Biochemist: The target is a DUF4367 domain-containing protein from Eubacteriales: MVLMTTLSLPIALAQQGTAIGLPSPIFEATAEEAAKASGTFGAKLPEGAMDISYSYIKGKDRPVIFQVIFTWEEAKCSIRVFKGTQIEDLSGMFYPWAYDEEITIGVYPSHVMYNEGEVGVVIWYDEHNELVYNASIEGDVTLEKLMDLAIVNTK

The starting design is a 70-residue minibinder: MKIVEMGLSASSADLINRQLGGAKARIFAVLDDDDEIDEVIIVFDNGSVTRLSSDEFVDFILGKIPVEPQ

Where do they meet?

Structural biologist: The binder covers the target's L22–P25 loop and neighbouring strand residues, including I26, E28, I57, I65 and I69. Its second helix reaches the target's K58–R62 and D89–F94 loops. All structures and binding outcomes here are computed, not measured.

Biochemist: The opening round changes binder residues with L8M and R26E. L8 grazes target A19 and S24, while R26 has no steady partner. Improvement or regression?

Structural biologist: Neither; predicted binding is on par, so the starting design remains the parent, our best so far. Neither new side chain holds a target contact, which may explain the indifference.

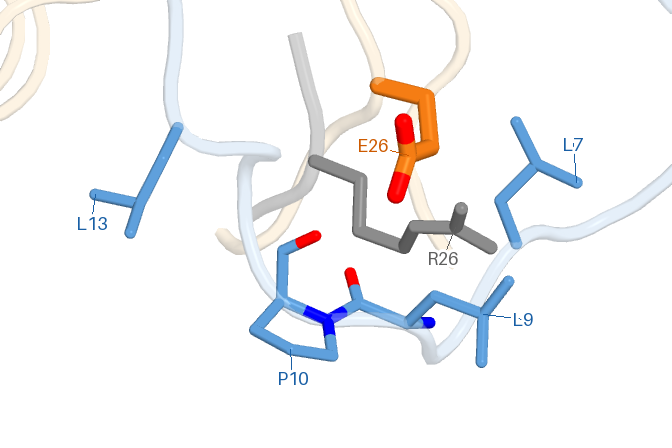
R26E near target L7, L9, P10 and L13, with the old side chain gray, the new one orange and target residues blue. Throughout, dashed lines are the polar contacts of just the one model drawn; only those that persist from model to model count as bonds in the text.

Biochemist: Next are L15I and S54L. L15 rests on target I69, and S54 brushes target G59 and K60. What happens to binding?

Structural biologist: It is predicted to strengthen, and this becomes the parent. I15 keeps target I69, while L54 settles against target P25 and G59. Leucine plausibly buries nonpolar surface that serine cannot reach, though either change could contribute.

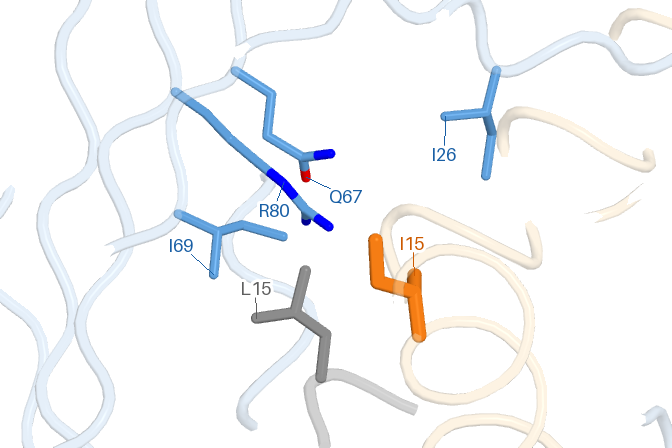
L15I with target I26, Q67, I69 and R80.

Biochemist: Now F57Y and V58I. Binder F57 lies against target P25, and V58 against target I57 and R62. True or false: this binds less tightly?

Structural biologist: True, much less in the prediction. Both keep their partners and I58 adds target P25, but the binder shifts. An extra hydroxyl and methyl may crowd an already snug patch.

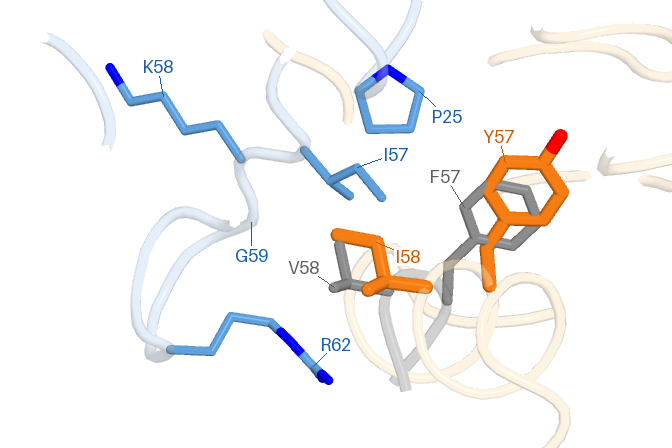
V58I and F57Y with target P25, I57 and R62.

Biochemist: Do L8F and I41L improve on the parent? L8 skims target G17, T18 and S24; I41 has no stable target contact.

Structural biologist: Yes, a predicted improvement, and both carry forward. The pose adjusts and F8 packs against target S24, which binder M6 and G7 release. The ring may cover that loop better, although L41, still without a partner, could act through the binder's fold.

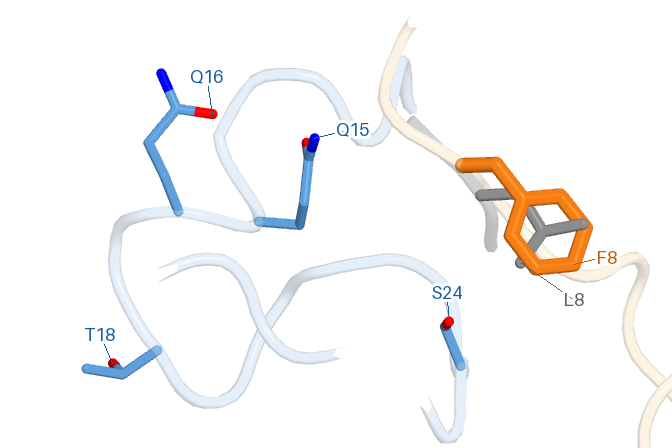
L8F with target Q15, Q16, T18 and S24.

Biochemist: Take A29D with L62Y. A29 touches target P23. Binder L62 nestles among target I65, R80 and L90, with a backbone hydrogen bond to target G92. Better or worse?

Structural biologist: Far worse, by prediction. D29 moves to target L22, and Y62 trades L90 and G92 for the target's I57–P63 stretch. The binder shifts, its V4 and G7 losing target P23. A charge beside proline and an oversized ring could each be disruptive.

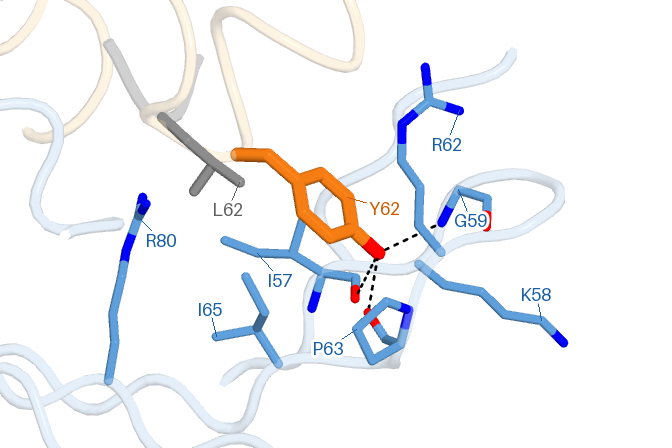
L62Y with target I57, G59, R62, P63, I65 and R80.

Biochemist: What follows from S12D with V58I? S12 touches target I26 and hydrogen-bonds to target E28; V58 sits on target I57 and R62.

Structural biologist: Reduced binding is predicted. D12 keeps target I26 but puts a negative charge beside E28, a likely repulsion. I58 again adds target P25, without evident benefit.

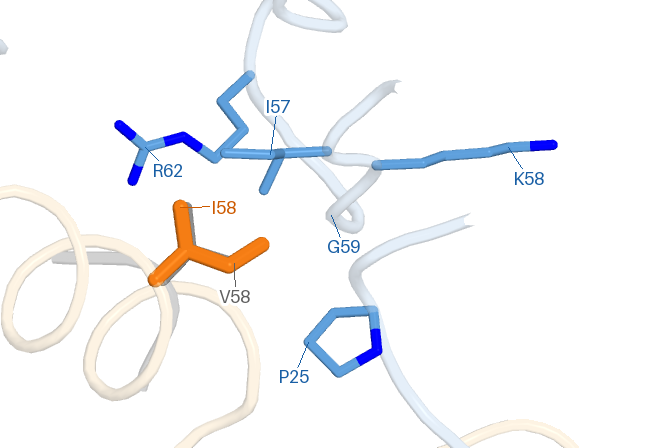
V58I with target P25, I57, G59 and R62.

Biochemist: Then L54M and K64R. L54 contacts target P25 and G59, and K64 leans on target L90. Is binding looser?

Structural biologist: It is, in the model. M54 adds target K60 and R64 forms a salt bridge with target E88, but binder G7 and D55 lose backbone hydrogen bonds to target P23 and R62. Those losses may outweigh the gains.

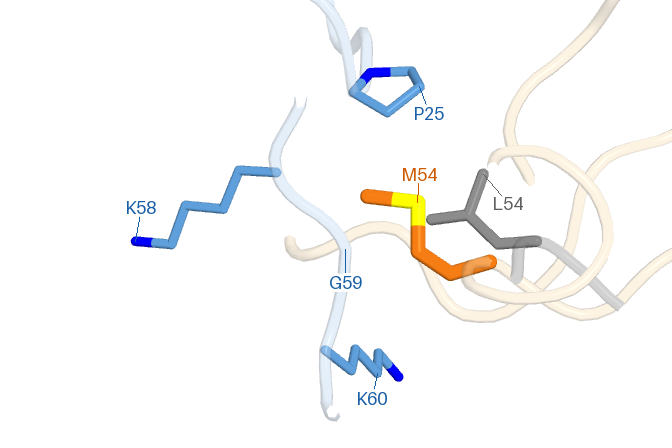
L54M with target P25, K58, G59 and K60.

Biochemist: Are S12M and I15G an advance? S12 meets target I26 and E28, and I15 covers target I69.

Structural biologist: No, a large predicted step backward. M12 reaches target I26 and I69, but G15 touches nothing steadily, and binder S9 and position 12 both lose target E28. Glycine also tends to destabilise helices, which may compound the loss.

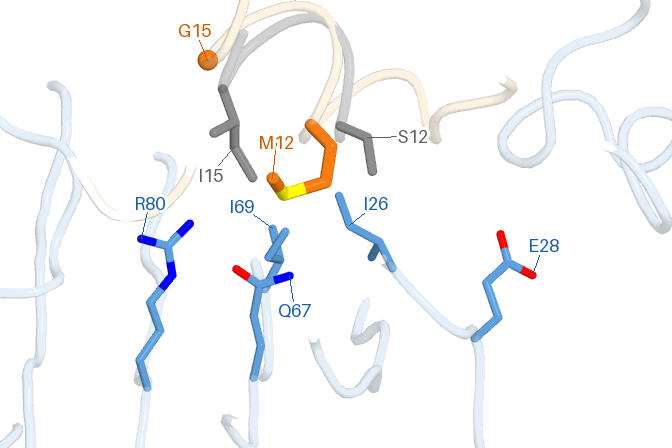
S12M and I15G with target I26, E28 and I69.

Biochemist: Consider S12R and L54Q, replacing the serine on target I26 and E28 and the leucine on target P25 and G59. Gain or loss?

Structural biologist: A large predicted loss, with no reliable placement of the binder and so no contacts to interpret. Arginine could in principle pair with target E28, but may be too bulky here, and glutamine makes a nonpolar contact polar.

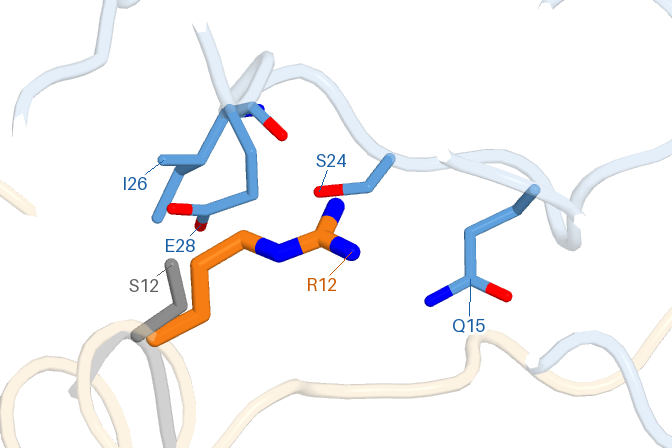
S12R laid onto the parent's pose, with target S24, I26 and E28.

Biochemist: How about V40A and D59E? V40 has no lasting target contact, and binder D59 forms a salt bridge with target R62.

Structural biologist: Enhanced binding is predicted, making this the parent. E59 keeps the bridge, A40 stays off the target, and binder K64 gains a hydrogen bond to the target D89 backbone, while L54 loses target P25. Glutamate's reach and helix preference may help, but the contacts don't settle it.

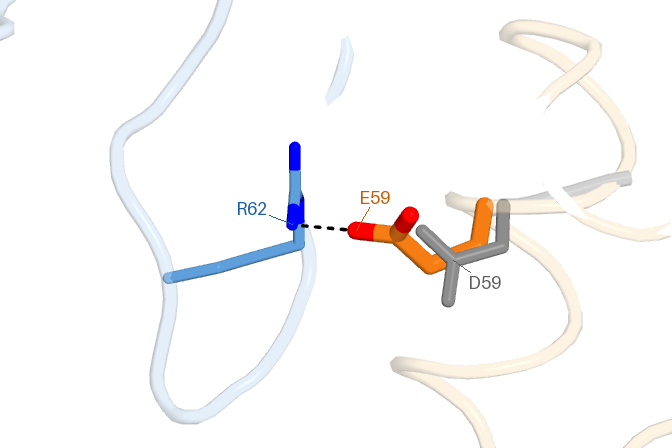
D59E with target R62.

Biochemist: Next, F8Q and F57I. These binder rings rest on target S24 and P25, respectively. True or false: binding weakens?

Structural biologist: True, and sharply in the prediction. Q8 has no steady partner, I57 only grazes target P25, and binder A29 loses target P23. The two rings probably supplied broad surfaces for holding this loop.

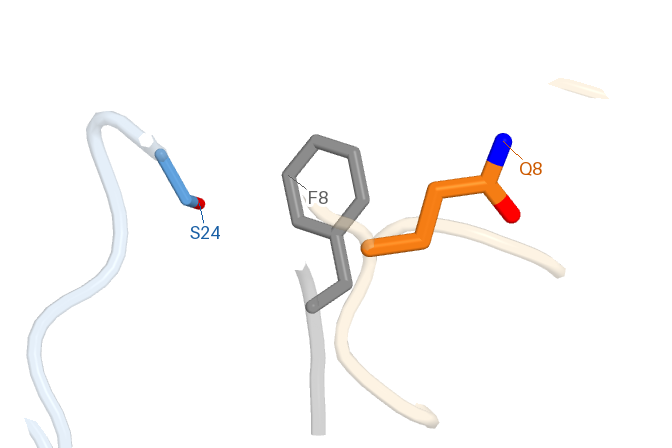
F8Q with target S24.

Biochemist: Does F57W with E59G beat the parent? Binder F57 covers target P25, and E59 pairs with target R62.

Structural biologist: No, it is predicted to be far worse, and its position on the target is uncertain. Tryptophan may be too large, while glycine removes the charge and could loosen the second helix.

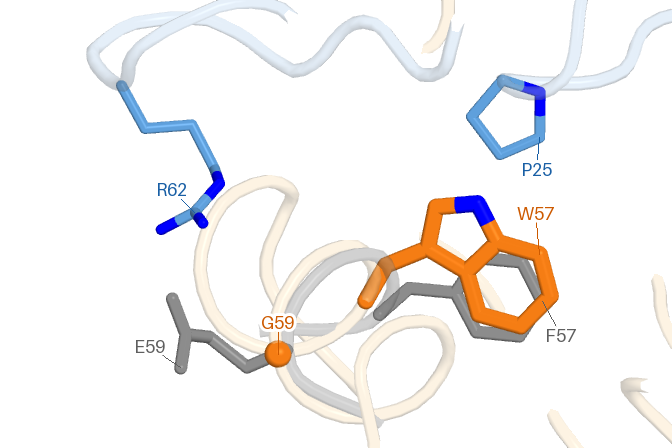
F57W and E59G laid onto the parent's pose, with target P25 and R62.

Biochemist: Now D55E and V58T. D55 lies along target K60–R62, hydrogen-bonding to the K60 and D61 backbone despite D61's like charge. V58 touches target I57 and R62. Improvement or regression?

Structural biologist: A large predicted regression. The pose moves; E55 keeps the hydrogen bonds and bridges to target R62, but loses the close packing. T58 leaves its partners for target G59. I suspect this loop suits a short acid with a nonpolar neighbour.

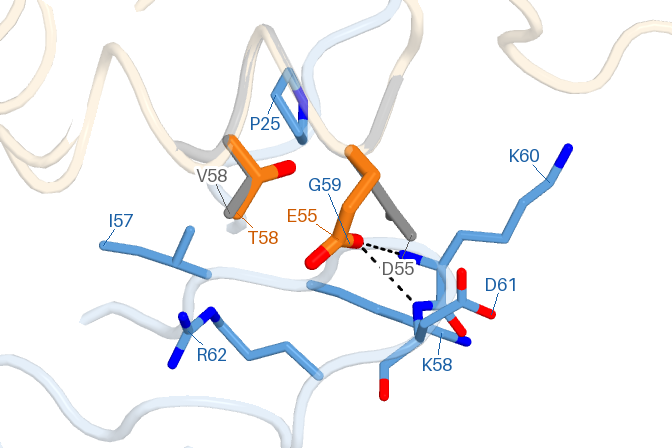
D55E and V58T, the old binder laid onto the new pose, with target I57, G59, K60, D61 and R62.

Biochemist: What is the consequence of S11L with F57I? S11 lightly touches target S53 and I69; F57 sits on target P25.

Structural biologist: Much weaker predicted binding. The binder shifts, L11 merely brushes target S53, and binder I57 has no steady contact. Both isoleucine variants lose their hold on target P25, suggesting the flat ring matters.

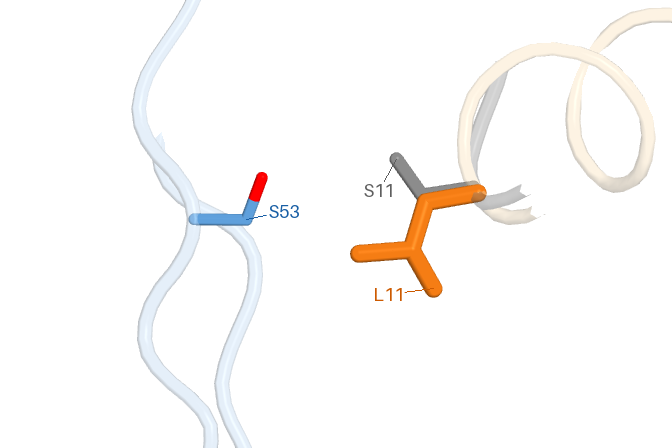
S11L, the old binder laid onto the new pose, with target S53.

Biochemist: Then I37V and L62K. I37 contacts target P23 and S24, and L62 sits among target I65, R80 and L90. Does this bind less tightly?

Structural biologist: Far less, by prediction, and no convincing complex emerges. Lysine would bring positive charge into a largely nonpolar spot beside target R80, though the shorter valine may also cost contact.

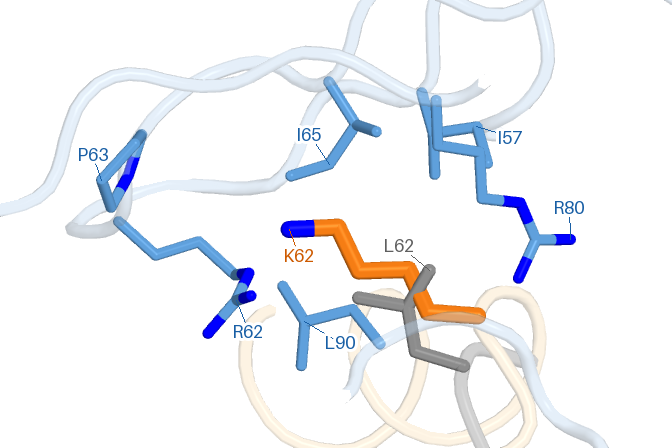
L62K laid onto the parent's pose, with target I65, R80 and L90.

Biochemist: Are S12A and R18K an improvement? S12 contacts target I26 and E28. R18 bridges to target E138, close to the like-charged target R80.

Structural biologist: No, predicted binding is on par, so the parent stays. In a shifted pose, A12 keeps target I26, while K18 retains the bridge and touches target M93. The serine's hydrogen bond seems dispensable, unless lysine compensates.

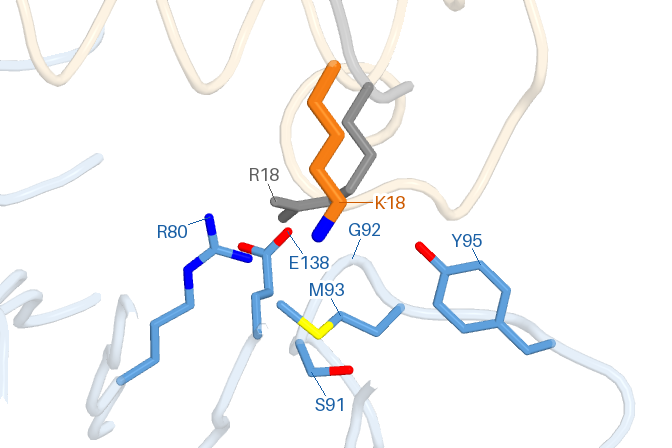
R18K with target R80, M93 and E138.

Biochemist: Take G7T and L54S. G7 makes a backbone hydrogen bond with target P23, and L54 lies on target G59. Better or worse?

Structural biologist: Much worse in the prediction. The binder moves, T7 loses that bond and only skims target L22–S24, and S54 touches target K60 instead of G59. Glycine may permit a close approach that threonine blocks, and serine gives up leucine's nonpolar surface.

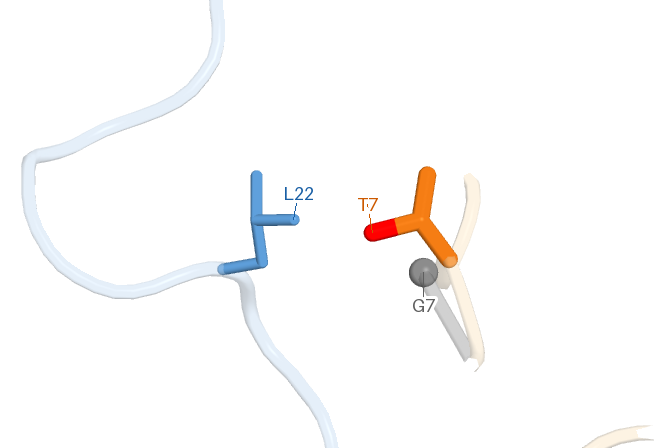
G7T, the old binder laid onto the new pose, with target L22.

Biochemist: What do L31N and L62Q do? L31 rests on target P23; L62 contacts target I65, R80, L90 and G92.

Structural biologist: They greatly reduce predicted binding. N31 loses contact, and Q62 keeps target I65 but otherwise turns to target R62. As the pose shifts, binder V4, M6 and G7 release target P23 and P25. Polar amides probably suit these nonpolar sites poorly.

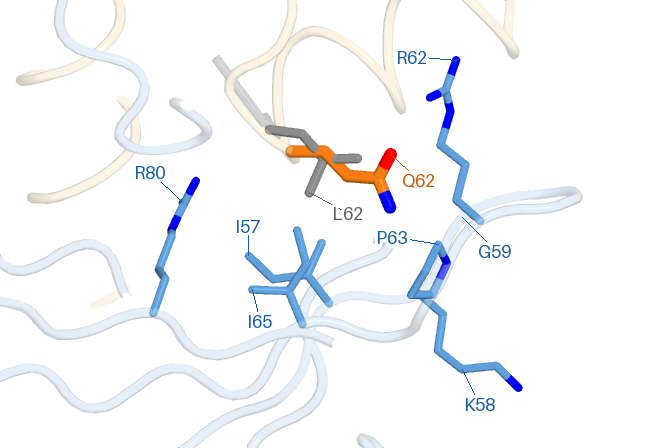
L62Q with target R62, P63, I65 and R80.

Biochemist: Now Q19L and L54E. Q19 grazes target G92, and L54 touches target G59. True or false: binding is weaker?

Structural biologist: True, far weaker as modelled. L19 packs against target G92, and E54 hydrogen-bonds to the target K60 backbone, but binder D55 loses its hold on K60. The new acid may compete with its neighbour.

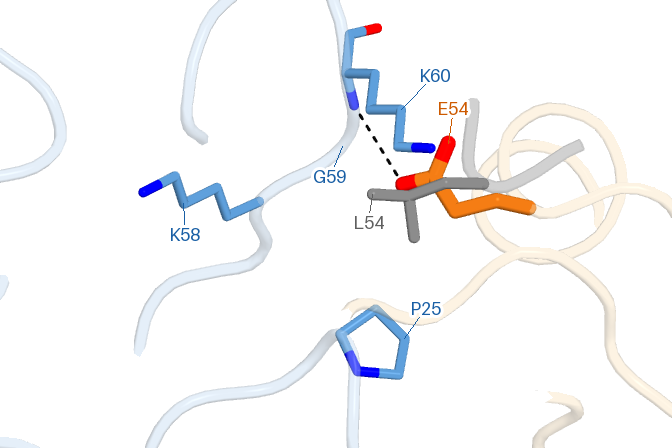
L54E with target P25, K58, G59 and K60.

Biochemist: Which design comes out best overall?

Structural biologist: The one carrying L8F, L15I, V40A, I41L, S54L and D59E. Its modelled interface is confident, and it is predicted to bind far better than the starting design.

Its sequence is: MKIVEMGFSASSADIINRQLGGAKARIFAVLDDDDEIDEALIVFDNGSVTRLSLDEFVEFILGKIPVEPQ

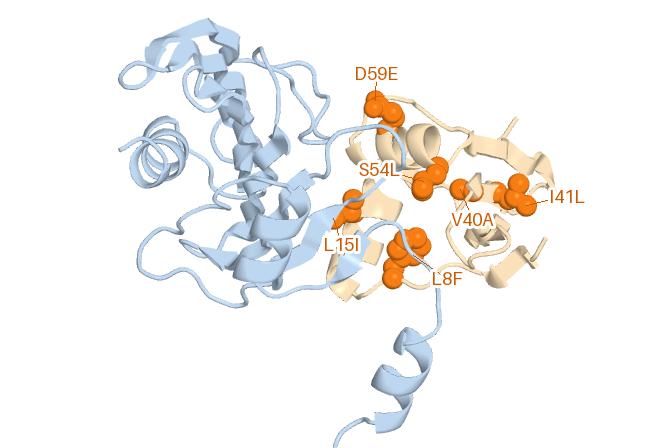
The final complex, with the target pale blue, the binder pale orange and side chains that differ from the start as orange spheres.

Biochemist: So what does this target want from a binder?

Structural biologist: Changes came in pairs, so individual preferences are inferences. The predictions favor nonpolar cover for the target's P23–P25 loop from binder V4, M6, F8, A29, L31, I37 and F57, with G7 supplying a backbone hydrogen bond. They also favor binder I15 on target I69, L54 on target G59, V58 on target I57, and L62 among target I65, R80 and L90.

Beside target I26 and E28, binder position 12 does best small and uncharged. Polar support comes from binder D55 on the target K60–D61 backbone, E59 opposite target R62, and arginine or lysine at 18 opposite target E138.

The predictions argue against glycine at binder helix positions 15 and 59, bulk or charge at 12, and polar residues at 54 or 62. Even similar replacements for F57 and V58 appeared only in designs predicted to bind worse, and an added salt bridge did not rescue designs that lost packing or backbone hydrogen bonds.